The target is a UPF0113 domain-containing protein from Ignicoccus.

Target sequence: MSRVRPEAPSFRELARCLGAEPKVKLLRKGSSLCAGYSGCSFYVERKNAVTPGGVKLLARWAKRGVVKAPDERRAMLFLYGKDLFEFELVEPPCERGYVLVYWDDVLLGLGMIKKGIVLNLLDFGEFLRRGY

Starting nanobody, numbered sequentially along the chain: QVQLVESGGGLVQAGGSLRLSCAASGSTVSNYYMGWYRQAPGKQREVVATSLSSSLNYYADSVKGRFTISRDNDKNTVDLQMNNLKPEDTADYYCRAMRIGDYGGISDYWGQGTQVTVSS

Predicted structure:
Amino acid sequence: MSRVRPEAPSFRELARCLGAEPKVKLLRKGSSLCAGYSGCSFYVERKNAVTPGGVKLLARWAKRGVVKAPDERRAMLFLYGKDLFEFELVEPPCERGYVLVYWDDVLLGLGMIKKGIVLNLLDFGEFLRRGY
Amino acid sequence: QVQLVESGGGLVQAGGSLRLSCAASGSTVSNYYMGWYRQAPGKQREVVATSLSSSLNYYADSVKGRFTISRDNDKNTVDLQMNNLKPEDTADYYCRAMRIGDYGGISDYWGQGTQVTVSS
Repeated sequence: MSRVRPEAPSFRELARCLGAEPKVKLLRKGSSLCAGYSGCSFYVERKNAVTPGGVKLLARWAKRGVVKAPDERRAMLFLYGKDLFEFELVEPPCERGYVLVYWDDVLLGLGMIKKGIVLNLLDFGEFLRRGY
Repeated sequence: QVQLVESGGGLVQAGGSLRLSCAASGSTVSNYYMGWYRQAPGKQREVVATSLSSSLNYYADSVKGRFTISRDNDKNTVDLQMNNLKPEDTADYYCRAMRIGDYGGISDYWGQGTQVTVSS
């Protein structure tokens, strides 16, 4: 059973919420945002929403917004696109509620805490399951 | 640059087993999310199994309990053990290596594929 997901934030909105200040150069390309050392190496935002690469980059620098799935089964459910109804709060989020979702030390994606639930905004399982 | 070469495909009768192997060069498999995907004629490529770490693996519902993904760091390979094969498992099977780097970059490599045919 799936539901309509809330939209993922922009890269900058997420960075602000996570308190993340990554040391990379950014280049705006329309509704996309590219990062890299000497030019456009990878996209951190497409259609004004953060990409998996953008989430991974920000996770390295994040100071807020970290939760962990309680076991492998819930981690796999999150990677199948489900919300987390149980989680460990490691670092409280900003008021917007954005959280990085981990299993152990493995980043699973991005969620948003609302009414005691971590809503799934972007999970790496979706991108790994895409065969093209 | 990572190169992936699949092997182990072939013709097998229903109920049989095959072991596919993906040999990687240019980097170690431990640096990557690894996976096996398949494409049957006229269908889109679909995930079969992925390995996100040594302890966190994903399987499509259609293969759970029958297929096992495993890594061999010494041989730099990722294998797919396929048991109790069914005609609907007939497809081209592809190895994939994907990495979301520490600084957000995405690397995505595919092998050339190996054919599995399961006869009834």

All structures and binding effects described here are computed estimates, and it would take experiments to confirm them.

## Variant 1: position 108

Replacing aspartate 108 with phenylalanine in the binder's CDR3 leaves predicted binding essentially unchanged. The aspartate has no steady partner, whereas the new ring lies against target Phe127, which binder Tyr33, Arg96 and Ile100 now also reach. Meanwhile, binder Tyr103 loses its packing against target Arg60. The added contacts bring no clear net gain, and the starting design remains the incumbent.

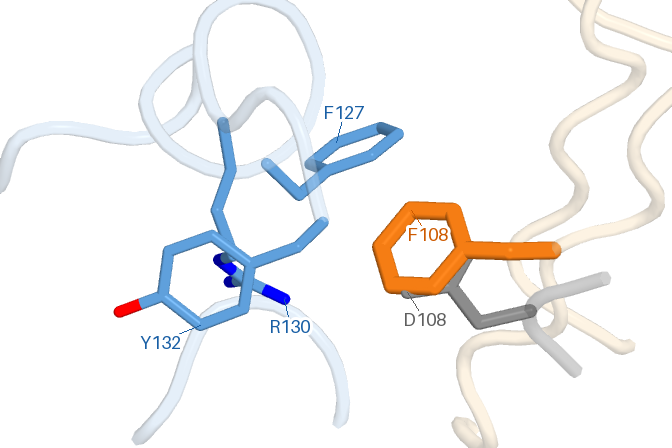
Aspartate 108 to phenylalanine near target Phe127, Arg130 and Tyr132, with the old side chain gray, the new one orange and target residues blue. Throughout, dashed lines are the polar contacts of just the one model drawn; the text follows the consensus of the predictions, so the two can differ.

## Variant 2: positions 102 and 103

With aspartate 102 and tyrosine 103 both changed to glycine in CDR3, the modelled interface deteriorates. In the incumbent, both side chains rest against target Arg60, and the tyrosine also covers target Leu57 and Trp61. The variant cannot be placed reliably, so its contacts are unknown. Removing both side chains plausibly costs the loop its hold on this patch.

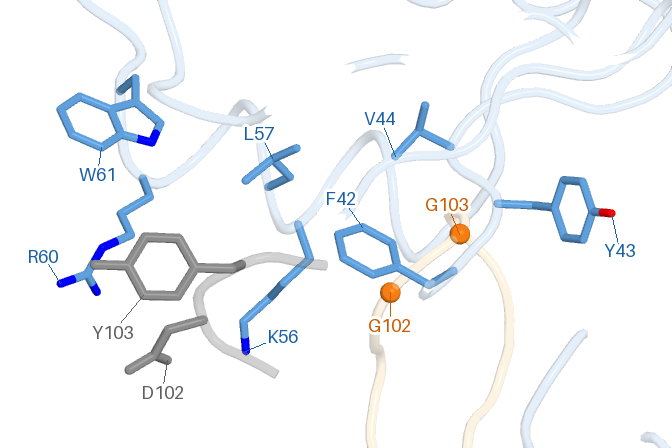
Aspartate 102 and tyrosine 103 to glycine, laid onto the earlier pose, near target Lys56, Leu57, Arg60 and Trp61.

## Variant 3: positions 54 and 103

Serine 54 to lysine in CDR2, together with tyrosine 103 to glycine, is predicted to weaken binding. The serine has no regular target contact to lose, so suspicion falls on the missing ring beside target Leu57, Arg60 and Trp61. The pose is uncertain, however, and the lysine may also contribute.

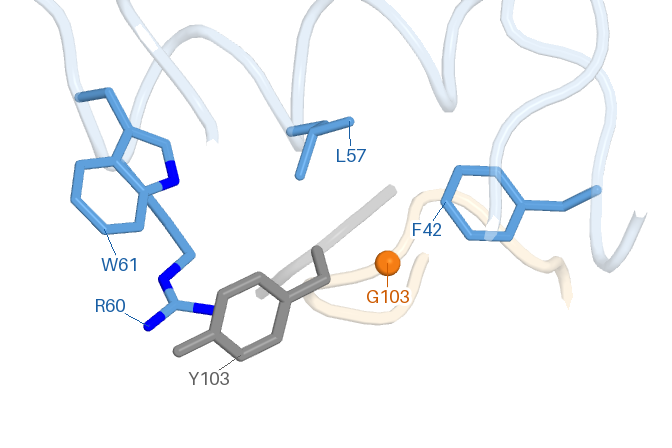
Tyrosine 103 to glycine beside target Phe42, Leu57, Arg60 and Trp61.

## Variant 4: position 102

On its own, aspartate 102 to glycine is predicted to destabilize the complex severely, and no dependable pose emerges. In the starting loop the aspartate lies against target Arg60, where its negative charge may help hold CDR3 in place. The contacts do not explain why this single replacement fares worse than the double glycine variant.

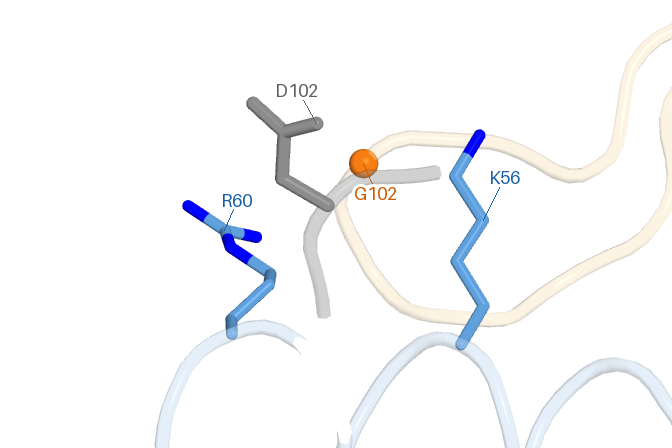
Aspartate 102 to glycine near target Lys56 and Arg60.

## Variant 5: positions 55, 56 and 100

The modelled interface deteriorates when serine 55 to threonine and leucine 56 to alanine in CDR2 accompany isoleucine 100 to leucine in CDR3. In the incumbent, Ser55 only grazes target Glu72, but Leu56 sits against target Met76, Leu79 and Trp103, a greasy surface that alanine would cover poorly. Binder Ile100 touches target Phe124 and Lys56, hydrogen bonding to the latter through its backbone. With no trustworthy pose, the blame cannot be divided.

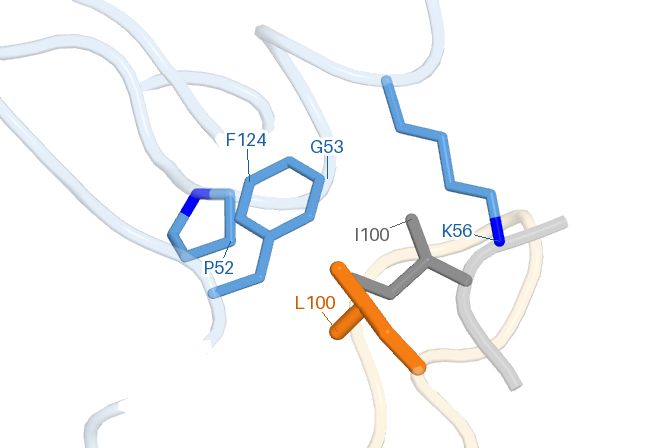
Isoleucine 100 to leucine among target Pro52, Gly53, Lys56 and Phe124.

## Variant 6: position 103

Tyrosine 103 to glycine, now alone, is predicted to weaken binding and leaves the pose unresolved. This isolates the replacement shared by variants 2 and 3. The likely cost is the ring's packing against target Leu57, Arg60 and Trp61, perhaps compounded by a floppier loop. The starting design is still the incumbent.

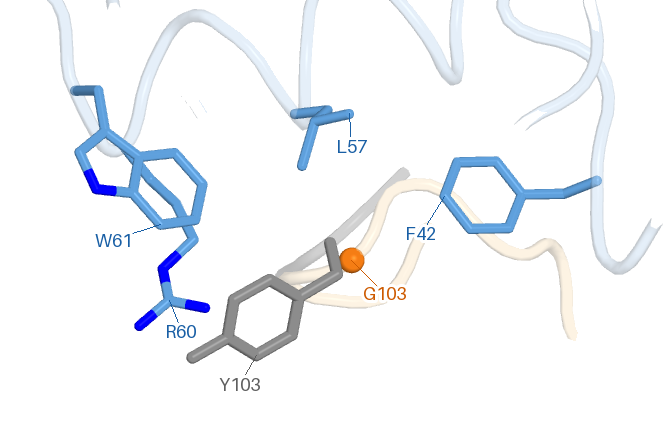
Tyrosine 103 to glycine, with target Phe42, Leu57, Arg60 and Trp61 drawn.

## Variant 7: positions 33, 99 and 102

Tyrosine 33 to tryptophan in CDR1, with arginine 99 to asparagine and aspartate 102 to glycine in CDR3, is predicted to stabilize the complex greatly. Where the tyrosine meets only target Leu128, the broader indole also reaches target Val106 and Phe124.

In CDR3, Arg99 has no steady partner, but Asn99 hydrogen bonds to target Lys56 through both side chain and backbone. The backbones of binder Gly102, Gly104 and Gly105 bond to that lysine too, and binder Ile106 meets target Pro52. Binder Ile100 gives up its packing against the lysine, and binder Leu52 leaves target Leu79.

The loop appears to have refolded around the lysine's positive charge, which losing a nearby arginine could make easier. Since Gly102 alone is harmful, its effect evidently depends on the accompanying replacements. All three are carried into the new incumbent.

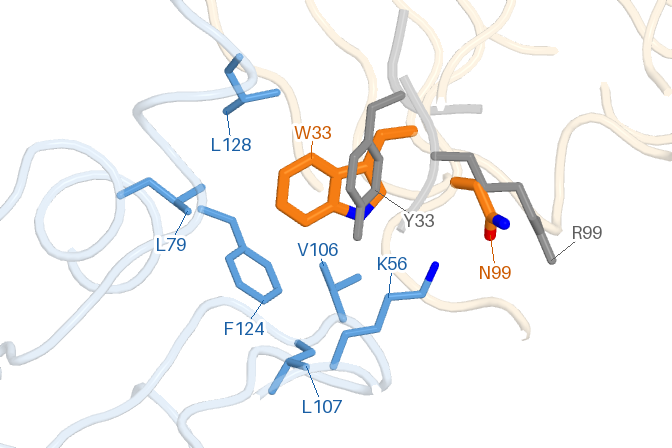
Tyrosine 33 to tryptophan and arginine 99 to asparagine, with target Lys56, Val106, Phe124 and Leu128.

## Variant 8: position 102

Changing glycine 102 back to aspartate is predicted to weaken binding. The aspartate merely brushes target Lys56, Leu57 and Arg60. Backbone bonds to the lysine from binder positions 99, 102, 104 and 105 disappear, while binder Ile100 resumes its earlier contacts with it. Glycine therefore earns its place in this background, probably by allowing a turn that aspartate adopts less readily, and it stays.

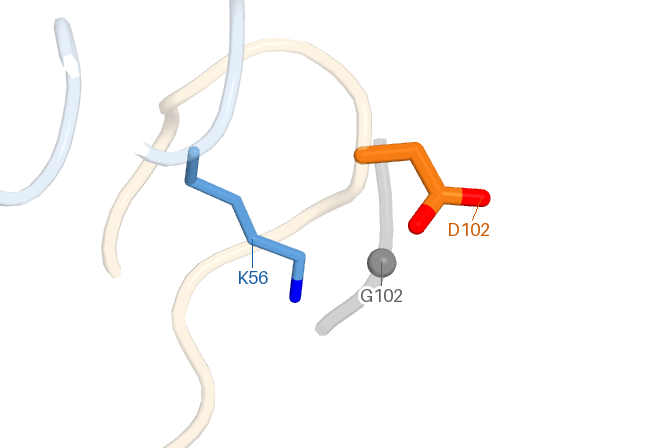
Glycine 102 to aspartate beside target Lys56.

## Variant 9: positions 53 and 56

The modelled interface deteriorates sharply with serine 53 to valine and leucine 56 to asparagine, both in CDR2. The incumbent's Ser53 only skims target Val106, whereas its Leu56 lies against target Glu72, Met76 and Trp103. A polar amide would suit that largely nonpolar site poorly, although the valine is not tested separately and the variant's placement is unreliable.

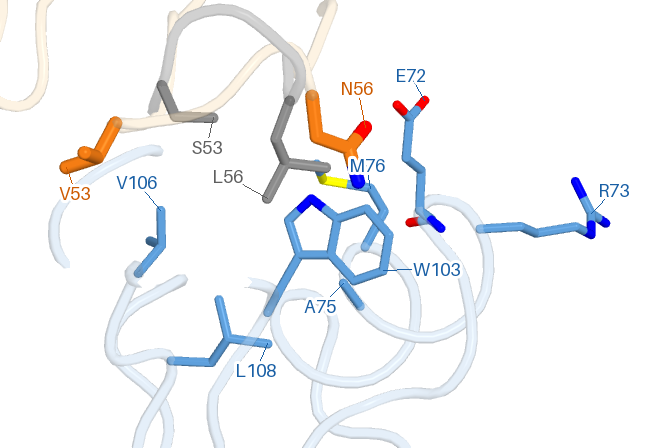
Serine 53 to valine and leucine 56 to asparagine, laid onto the earlier pose, near target Glu72, Met76, Trp103 and Val106.

## Variant 10: position 108

Aspartate 108 to phenylalanine, made in the current incumbent, is predicted to strengthen binding. Again a ring against target Phe127 replaces an unengaged carboxylate. Binder Met98 shifts from target Leu128 to Phe127, binder Arg45 meets target Gly131, and binder Tyr58 gains a hydrogen bond to target Tyr80. The same replacement makes little difference in variant 1, so the rearranged CDR3 may let the aromatic contact pay off. This variant becomes the incumbent.

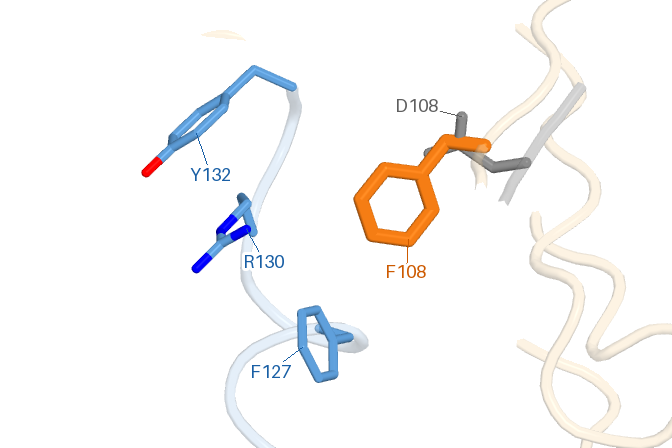
Aspartate 108 to phenylalanine, with target Phe127, Arg130 and Tyr132.

## Variant 11: positions 52 and 96

Leucine 52 to valine in CDR2, combined with arginine 96 to methionine in CDR3, is predicted to destabilize the complex markedly. The leucine sits snugly against target Val106 and Leu128, which the shorter valine scarcely reaches. The arginine hydrogen bonds to the backbone of target Phe127 and Arg130, at the end of a helix, where exposed carbonyls typically welcome a positive donor. Methionine cannot do this and only grazes target Leu128. Either loss could matter, and new packing elsewhere, including binder Trp33 against target Leu79, does not compensate.

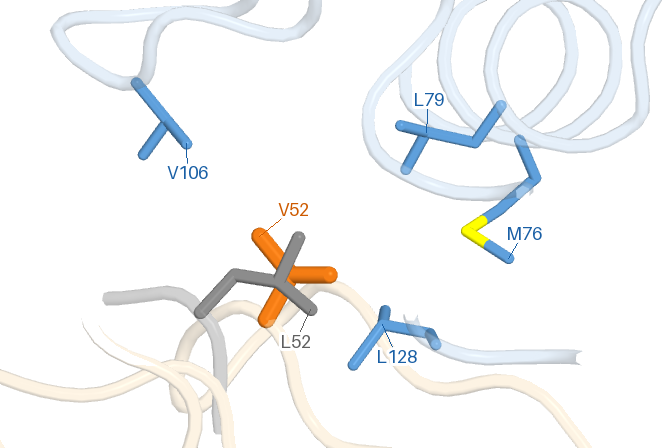
Leucine 52 to valine near target Met76, Leu79, Val106 and Leu128.

## Variant 12: positions 58 and 102

Tyrosine 58 to phenylalanine in CDR2, paired with glycine 102 to valine, is predicted to weaken binding greatly. The tyrosine rests against target Met76, Tyr80 and Leu128 and hydrogen bonds to Tyr80, a bond that phenylalanine's side chain cannot make. A branched valine could also obstruct the turn that presents the binder's backbone to target Lys56. Both explanations are tentative because the variant has no well-defined pose.

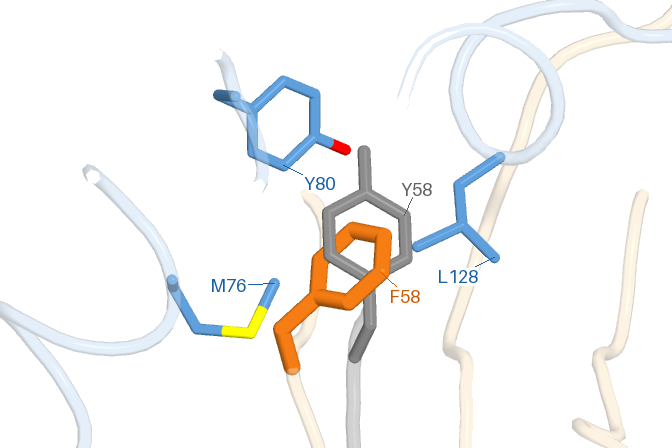
Tyrosine 58 to phenylalanine beside target Met76, Tyr80 and Leu128.

## Variant 13: positions 58 and 104

When tyrosine 58 to phenylalanine comes with glycine 104 to asparagine in CDR3, the modelled interface deteriorates badly. Binder Phe58 keeps its packing against target Met76 and Tyr80 but loses the hydrogen bond and the contact with target Leu128. Binder Asn104 finds no steady partner, and the backbone bonds from positions 99, 102 and 104 to target Lys56 are gone. Both Phe58 variants also replace a CDR3 glycine, so the value of the hydroxyl itself remains open.

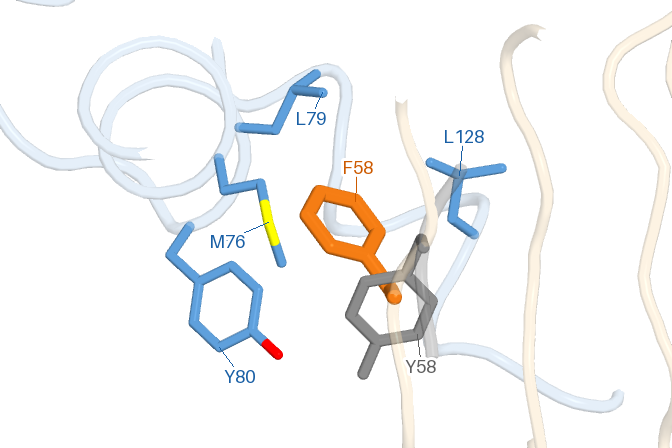
Tyrosine 58 to phenylalanine, with target Met76, Leu79, Tyr80 and Leu128.

## Variant 14: positions 56 and 107

With leucine 56 to phenylalanine in CDR2 and serine 107 to threonine in CDR3, the modelled interface improves. The ring keeps the leucine's contacts with target Glu72, Met76 and Trp103 and extends to target Ala75, Leu79, Val106 and Leu108, filling a hydrophobic pocket between helix and strands. Neither residue at binder position 107 steadily touches the target, and binder Asn99 loses its backbone bond to target Lys56. Better pocket filling is the likely explanation, consistent with the poorer alanine and asparagine variants, though it is not isolated. Both replacements enter the incumbent.

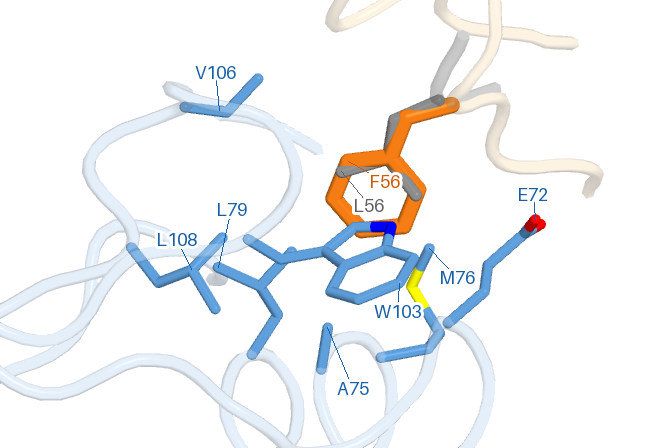
Leucine 56 to phenylalanine among target Glu72, Ala75, Met76, Leu79, Trp103, Val106 and Leu108.

## Variant 15: positions 99 and 105

Asparagine 99 to glutamate with glycine 105 to valine, both in CDR3, is predicted to destabilize the complex substantially. The incumbent's asparagine only lightly touches target Lys56, and the glutamate forms no lasting contact despite its complementary charge. Binder Val105 meets target Thr51 and Pro52, but the backbone bonds from positions 102 and 105 to the lysine are lost. So are the packing of binder Tyr103 against target Arg60 and a hydrogen bond from binder Ser55 to target Asp104. The loop seems to have been displaced, and the incumbent stands.

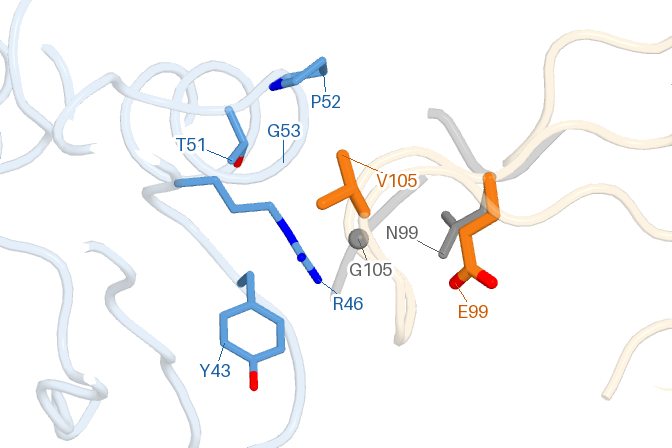
Asparagine 99 to glutamate and glycine 105 to valine, with the old binder laid onto the new pose, near target Thr51, Pro52 and Gly53.

## The resulting design

Variant 14 is the best overall, with a confidently modelled interface and much stronger predicted binding than the starting nanobody. It carries tyrosine 33 to tryptophan, leucine 56 to phenylalanine, arginine 99 to asparagine, aspartate 102 to glycine, serine 107 to threonine and aspartate 108 to phenylalanine.

Final sequence: QVQLVESGGGLVQAGGSLRLSCAASGSTVSNYWMGWYRQAPGKQREVVATSLSSSFNYYADSVKGRFTISRDNDKNTVDLQMNNLKPEDTADYYCRAMNIGGYGGITFYWGQGTQVTVSS

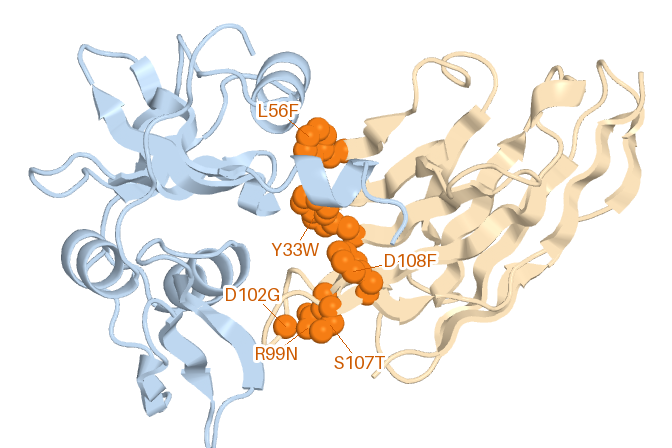
The whole final complex, with the target pale blue, the binder pale orange and side chains that differ from the start as orange spheres.

## What this target wants

The predictions favor large nonpolar side chains over the target's hydrophobic surface. Binder Phe56 fills the pocket around target Met76 and Trp103, binder Trp33 and Leu52 cover target Val106 and Leu128, and binder Phe108 meets target Phe127. Polar anchors complement this packing: binder Arg96 and framework Tyr37 bond to the target backbone between Phe127 and Arg130, and binder Tyr58 bonds to target Tyr80.

At target Lys56, the models favor backbone hydrogen bonds from a CDR3 with glycines at 102, 104 and 105, while binder Tyr103 keeps its ring against target Arg60. Gly102 helps only in the design that also carries Trp33 and Asn99, so these are best kept together.

The predictions argue against removing the ring at binder position 103 or restoring Asp102 to the rearranged loop. Less certainly, because these replacements come in combinations, they disfavor small or polar residues at 56, a shorter side chain at 52, losing Arg96, and side chains on the glycines that surround the target lysine.